Scientist: The binder covers a patch of strand, loop and helix on a peptidase C39-like domain-containing protein from Bacteroidota.

The target sequence is: MKPIITIDHRVQLFAQPTDMTCWSAATTMLFGNRMSVGAGGARLSRRGGLNGSYQNIGAFARAHGLTIHAPQSWHVHRLIELLRNGPVVMMGHRPTGHAVVIGAVESDGTPERTYLKIFDPWPVNSGLIRRRMPYDVMMRKYPMTTRYMLQRPGAVRSHSFSENLFSGTFSN

The starting design, an 80-residue minibinder, is: MDEDAERIAELLYDYLYYDDDDAAEEIQRLLRDNYRGYRRVKSGGIEATRERIPGENRARVRFRQPGDPDFDLEFLVPVD

Modelled complex:
């Protein structure tokens, strides 16, 4: 019987203040700041959205000291490994970018029994938390081939793990 | 007879099961306009709870459905 992995980071929901500032609000949640993080010299559109090119998202990540992972197939085991280092901003690139935070996962290592906690800075001034999104729903809502993952560098683990966290072998 | 509560219940299903992301914005609008109405969102077994955030003029409004752990959605709502 495969063990259950539980990772549950402390994240405070931070709502985006305007229609185009999901990137700022999601990143703010990553740092736990009370004020929105700025672009840090990265290019914004006229309406205040973060330009979604790899170079620009990379510049944004560097300005805030974040690790960036290019779009790829985020199989369950890779996603769990990423989340071991902390919460993750999942940020879309053009033409339809949106940014949310993945703050938790519960998984037996299979897609069918993997559930994620999603902190969405939208709707404006509200945000929402979906506490237990099935993995297949996340893959449908957020196509991974269009998403960057941004994360603070892991130095010391500050989140709880179940004692069964380190098992599970997954197919691709 | 609470039309807002029945509407919120429909919108919760639209958001969770029919991928209607715009439903979330309408839920937030209805909660801002009549935040006490969510207490009567009982159609279909939906439970609603409200928790004031200490030191803030906002509350967490959480919708759950017994028997469906994936039905678990929370909004921030202004409260003066």
């Amino acid at each position: 019987m495969k063990p259950i992995i539980t990772i549950d980071h402390r994240v405070q929901l931070f709502a985006q203040p305007t229609d185009m500032t999901c990137w700022s609000a999601a990143t703010t949640m990553l740092f736990g700041n009370r004020m929105s993080v700025g672009a840090g010299g990265a290019r914004l559109s006229r309406r205040g959205g973060l330009n979604g090119s790899y170079q620009n998202i990379g510049a944004f990540a560097r300005a805030h000291g974040l690790t960036i992972h290019a779009p790829q197939s985020w199989h369950v085991h890779r996603l769990i490994e990423l989340l071991r280092n902390g919460p993750v901003v999942m940020m879309g690139h053009r033409p339809t970018g949106h940014a949310v935070v993945i703050g938790a996962v519960e998984s037996d290592g299979t897609p069918e029994r993997t559930y994620l906690k999603i902190f969405d800075p939208w709707p404006v001034n509200s945000g929402l938390i979906r506490r237990r999104m099935p993995y297949d729903v996340m893959m449908r809502k957020y196509p991974m081939t269009t998403r960057y993952m941004l994360q603070r560098p892991g130095a010391v683990r500050s989140h709880s793990f179940s004692e069964n966290l380190f098992s599970g072998t997954f197919s691709n | 007879m609470d039309e807002d509560a029945e509407r919120i219940a429909e919108l919760l299903y639209d958001y969770l099961y029919y991928d209607d992301d715009d439903a979330a914005e309408e839920i937030q609008r209805l909660l801002r306009d009549n935040y006490r109405g969510y207490r009567r969102v009982k159609s279909g077994g939906i439970e609603a709870t409200r928790e004031r955030i200490p030191g803030e003029n906002r509350a967490r409004v959480r919708f759950r459905q017994p028997g469906d752990p994936d039905f678990d959605l929370e909004f921030l709502v202004p409260v003066d």

How do they meet?

Colleague: The binder's third strand pairs with the target's backbone at Ile129 and Arg131. Its first two helices reach target Trp122, Leu128 and Arg130, while binder Asp19 and Asp21 form salt bridges with target Arg140 and Lys141. All structures and outcomes here are predictions, with no measured affinities behind them.

Scientist: Binder Glu74, in the third strand, lies against target Ile129, shares a backbone hydrogen bond with it and forms a salt bridge with Arg131. What does Glu74→Tyr do?

Colleague: The predicted effect is negative. Tyrosine keeps the backbone bond and touches both target residues, but loses the salt bridge. Although binder Asp72 now pairs with Arg131, a negative charge at 74 seems preferable.

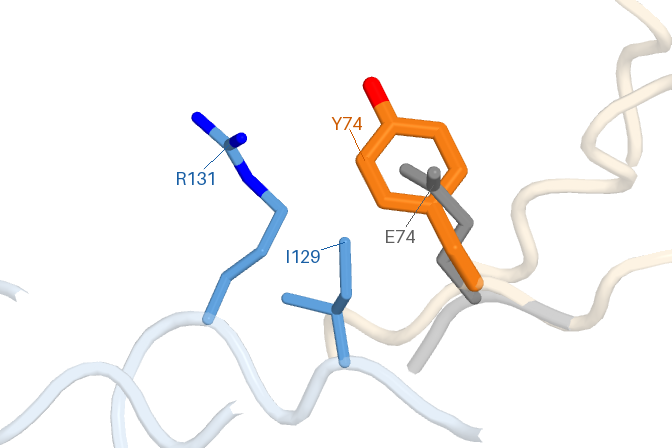
Glu74→Tyr beside target Ile129 and Arg131, with the old side chain gray, the new one orange and target residues blue. Throughout, dashed lines are the polar contacts of just the one model drawn; the description keeps to bonds found in a majority of the models.

Scientist: Asp21, in the second helix, pairs with target Lys141, and loop residue Pro69 touches target Arg132. What about Asp21→Tyr with Pro69→Glu?

Colleague: This is a much poorer predicted binder, with no reliable placement on the target. Losing the charge pair or the proline's rigidity could be responsible.

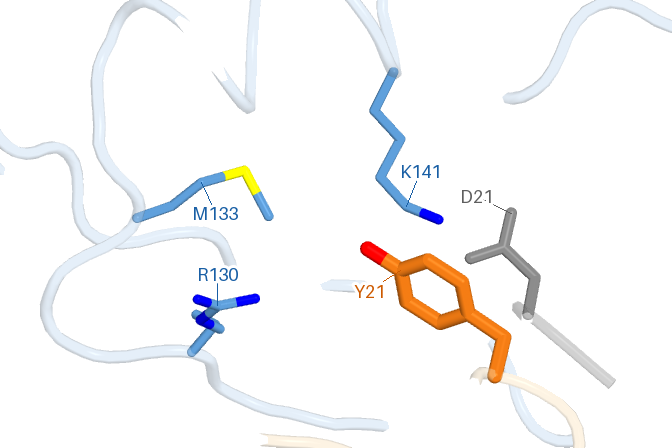
Asp21→Tyr with target Arg130, Met133 and Lys141.

Scientist: Gln65, in the second strand, makes no consistent contact with the target. How does Gln65→Lys fare?

Colleague: It is predicted to be helpful, and this variant becomes the working design. The lysine makes no lasting contact either. Binder Leu73 gains contact with target Leu128, but the contacts offer no clear explanation.

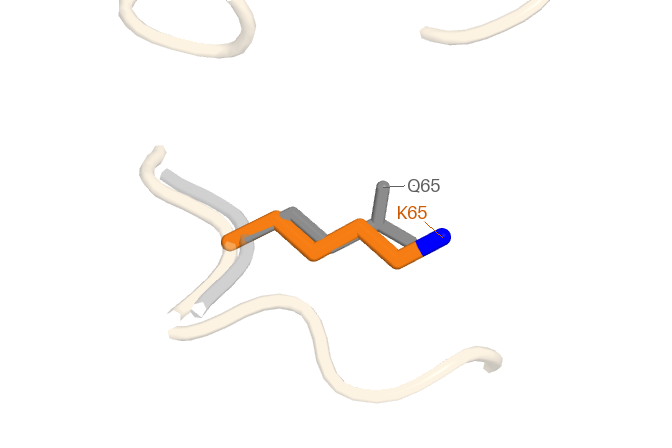
Gln65→Lys, with no target residue close enough to draw.

Scientist: In the third strand, Leu73 touches target Leu128 and Arg130, while Glu74 holds Ile129 and Arg131. Suppose we combine Leu73→Glu and Glu74→Ile?

Colleague: That is expected to hurt badly, and the complex can't be modelled with confidence. The pair probably reverses a useful pattern, putting charge beside the target's leucine and removing it beside Arg131.

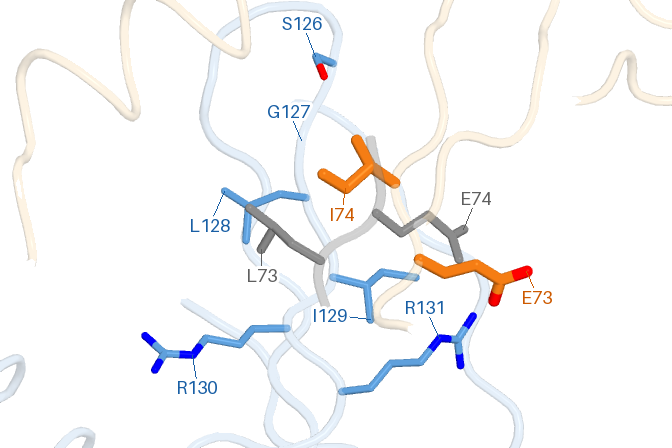
Leu73→Glu and Glu74→Ile overlaid on the working design's pose, beside target Ser126 through Arg131.

Scientist: Leu16, in the first helix, rests against target Arg130. Leu76, in the third strand, touches target Leu13 and Ser126, with a backbone hydrogen bond to the serine. What about Leu16→Tyr with Leu76→Met?

Colleague: The modelled interface deteriorates. Tyrosine still meets Arg130, and methionine keeps the Leu13 contact and the hydrogen bond but no longer nestles against Ser126. Branched leucine may fit either site better.

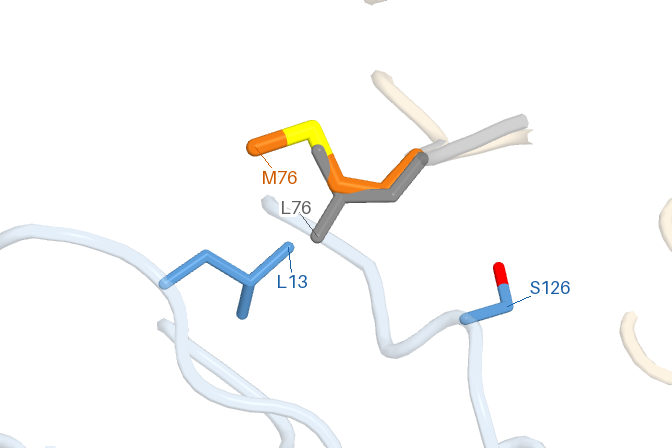
Leu76→Met with target Leu13 and Ser126.

Scientist: Ala24, in the second helix, sits against target Trp122. What happens with Ala24→Gly?

Colleague: The predicted effect is strongly negative. Glycine only grazes target Trp122 and Pro123. Removing the methyl group probably leaves a gap, and glycine also tends to destabilize helices.

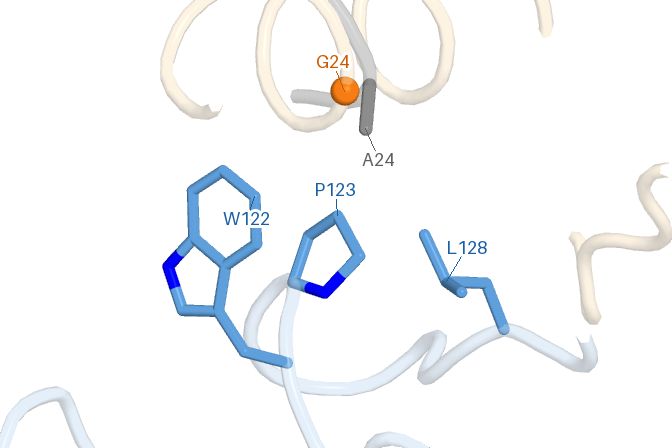
Ala24→Gly with target Trp122, Pro123 and Leu128.

Scientist: Tyr15, in the first helix, contacts target Leu128, and Pro69 meets target Arg132. How about Tyr15→Arg with Pro69→Arg?

Colleague: Together they are predicted to be very harmful, leaving the binding position uncertain. Both add positive charge near an arginine-rich surface, and an aromatic partner for Leu128 disappears. Any of that could contribute.

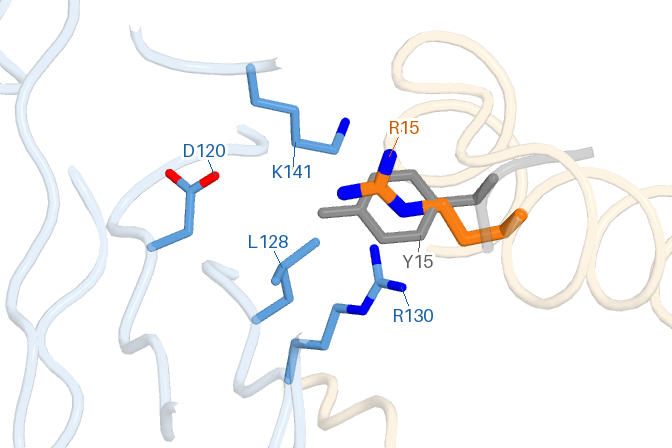
Tyr15→Arg overlaid on the working design's pose, with target Asp120, Leu128, Arg130 and Lys141.

Scientist: Gln28, in the second helix, touches target Pro123 and Ser126, and Leu73 touches target Leu128 and Arg130. What comes of Gln28→Arg with Leu73→Ala?

Colleague: The variant is a far poorer predicted binder, and no trustworthy arrangement emerges. Alanine may leave a hollow where leucine sat, or arginine may be awkward against that uncharged loop.

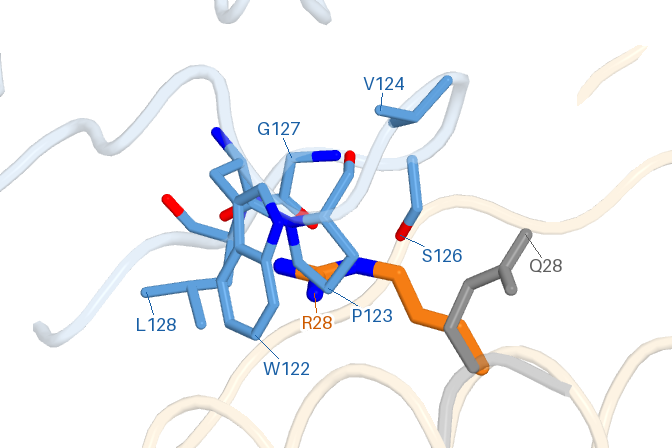
Gln28→Arg overlaid on the working design's pose, with target Trp122, Pro123, Ser126 and Leu128.

Scientist: Ala24 meets target Trp122, and Phe75, in the third strand, meets target Leu128. What about Ala24→Ile with Phe75→Tyr?

Colleague: The modelled interface deteriorates sharply. Isoleucine reaches target Trp122, Pro123 and Leu128, and tyrosine keeps Leu128. Other contacts appear too, but binder Asp19 loses its salt bridge to target Arg140, and binder Gln28 leaves target Pro123 and Ser126. The extra bulk may shift the binder, or the new hydroxyl may suit its nonpolar surroundings poorly.

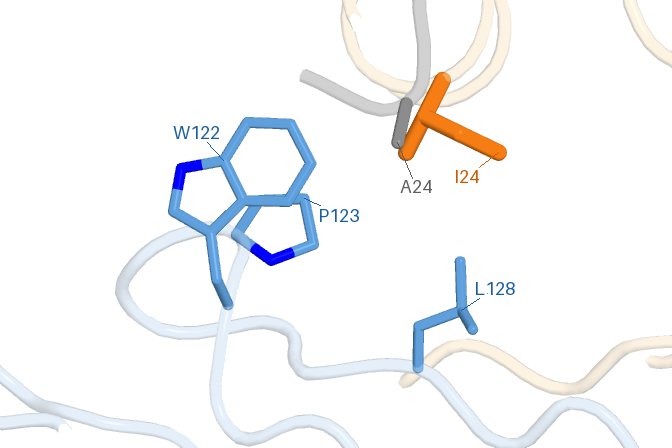
Ala24→Ile with target Trp122, Pro123 and Leu128.

Scientist: Take Leu16, against target Arg130, and Ala24, against target Trp122. What do Leu16→Tyr and Ala24→Asp do together?

Colleague: They are expected to hurt severely, and the binder finds no convincing placement. Burying a charge against tryptophan is a plausible cost, though the larger tyrosine may share the blame.

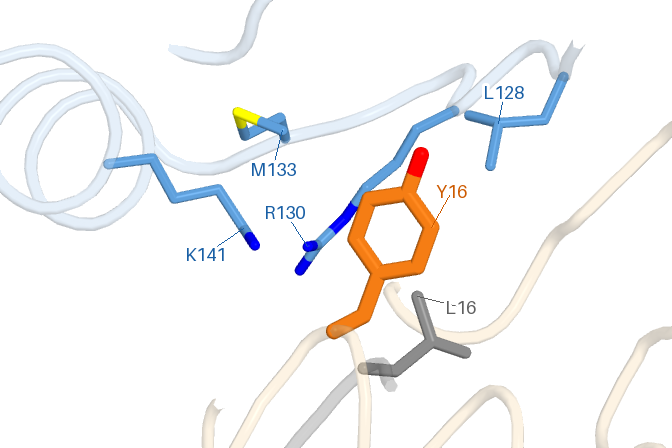
Leu16→Tyr overlaid on the working design's pose, with target Leu128, Arg130, Met133 and Lys141.

Scientist: In the second helix, Glu25 touches target Trp122, and Gln28 touches Pro123 and Ser126. How do Glu25→Ala and Gln28→Val fare?

Colleague: The modelled interface improves, so both enter the working design. Alanine contacts target Pro123 as well as Trp122, and valine keeps the glutamine's partners. Compact nonpolar side chains probably suit these rings better than long polar ones, though neither substitution can be credited alone.

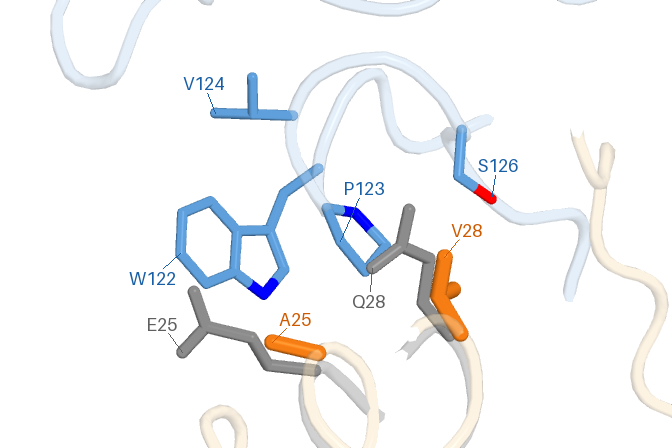
Glu25→Ala and Gln28→Val with target Trp122, Pro123, Val124 and Ser126.

Scientist: Gly37, in the third helix, has no regular partner on the target. Loop residue Asp70 touches target Tyr115 and Pro134 and forms a salt bridge with Arg132. What about Gly37→Ala with Asp70→Leu?

Colleague: This is a better predicted binder, and both substitutions are carried forward. Leucine gives up the salt bridge but keeps Tyr115 and Pro134, whose rings may prefer a hydrophobic neighbor. Alanine stays off the interface and might steady its helix, so either could supply the gain.

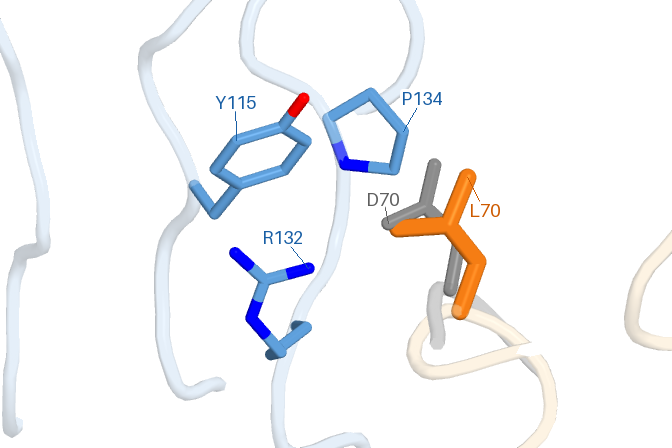
Asp70→Leu with target Tyr115, Arg132 and Pro134.

Scientist: Ala24 now rests against target Pro123, while Arg32, in the same helix, has no consistent contact. What follows from Ala24→Gly with Arg32→Met?

Colleague: The predicted effect is negative. Glycine only brushes Pro123, and methionine gains no lasting contact. Given its earlier result alone, glycine is the likelier cause.

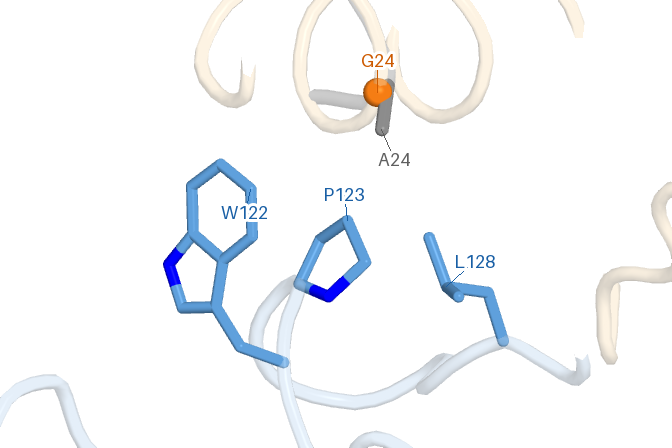
Ala24→Gly with target Trp122, Pro123 and Leu128.

Scientist: Tyr18, in the first helix, has no stable contact with the target. And Tyr18→Glu?

Colleague: It is predicted to be harmless but no real help, so the working design keeps tyrosine. Glutamate doesn't engage the target either, which probably explains the tolerance.

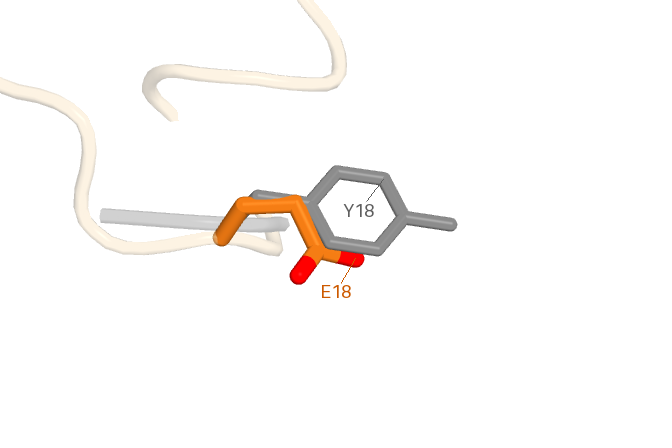
Tyr18→Glu, with no target residue near enough to show.

Scientist: Asp22, in the second helix, just skims target Trp122, and Asp72, in the third strand, lies against target Arg131. What about Asp22→Trp with Asp72→Gln?

Colleague: The predicted effect is heavily negative. Tryptophan hardly reaches Trp122 despite its size, and glutamine trades the close contact with Arg131 for a backbone hydrogen bond. Binder Asp19 gains a salt bridge to target Arg130, but binder Arg62 leaves target Arg131 and binder Leu70 loses target Tyr115. Removing negative charge near this basic surface may be costly.

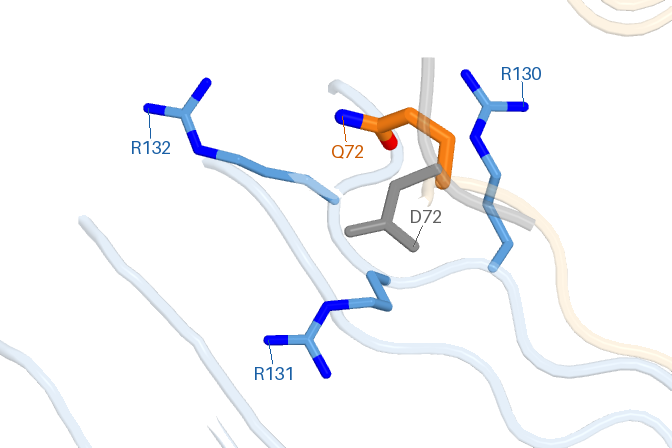
Asp72→Gln with target Arg130, Arg131 and Arg132.

Scientist: In the first helix, Tyr15 touches target Leu128 and Leu16 touches target Arg130. How do Tyr15→Trp and Leu16→Tyr fare?

Colleague: They are predicted to be very harmful. Tryptophan reaches both target residues and tyrosine keeps Arg130, but binder Leu70 loses target Pro134 and binder Leu73 loses target Leu128. The larger rings may crowd the neighboring strand out of position.

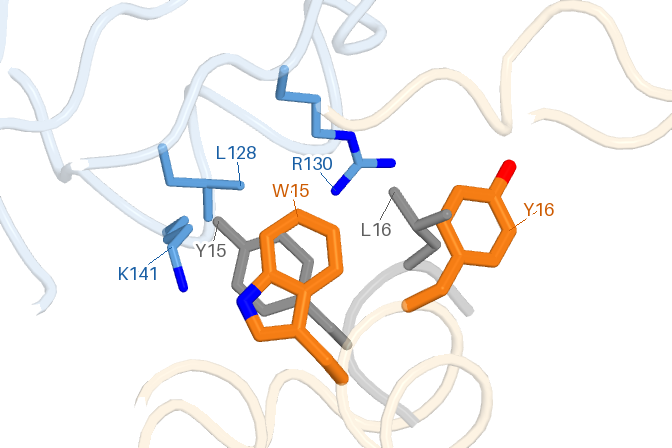
Tyr15→Trp and Leu16→Tyr with target Leu128, Arg130 and Lys141.

Scientist: Which design comes out best overall?

Colleague: The one carrying Glu25→Ala, Gln28→Val, Gly37→Ala, Gln65→Lys and Asp70→Leu. It is a far better predicted binder than the start, with a confidently modelled interface.

Its sequence is: MDEDAERIAELLYDYLYYDDDDAAAEIVRLLRDNYRAYRRVKSGGIEATRERIPGENRARVRFRKPGDPLFDLEFLVPVD

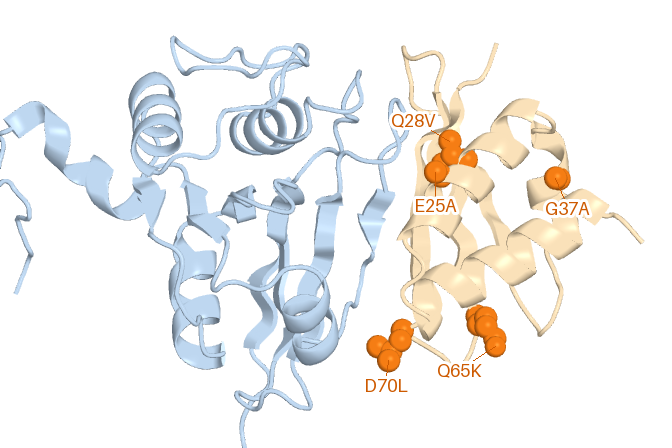
The whole final complex, with the target pale blue, the binder pale orange and side chains that differ from the start as orange spheres.

Scientist: So what does this target want from a binder?

Colleague: The predictions favor a strand paired with target Ile129, with glutamate at binder position 74 facing Arg131. Around it, binder Tyr15, Leu16, Leu73 and Phe75 cover target Leu128 and Arg130, and binder Leu76 meets target Leu13 and Ser126. The best design also keeps acids at 19, 21 and 72, near the target's basic residues.

Against the target's Trp122 and Pro123 loop, the predictions favor compact nonpolar side chains: alanine at 24 and 25, and valine at 28. Leucine at 70 appears to suit target Tyr115 and Pro134.

They argue most directly against glycine at 24 and tyrosine at 74. On weaker evidence from paired substitutions, they also disfavor bulk or charge at 24, larger rings at 15 and 16, a small or charged residue at 73, and added positive charge facing the target's arginines.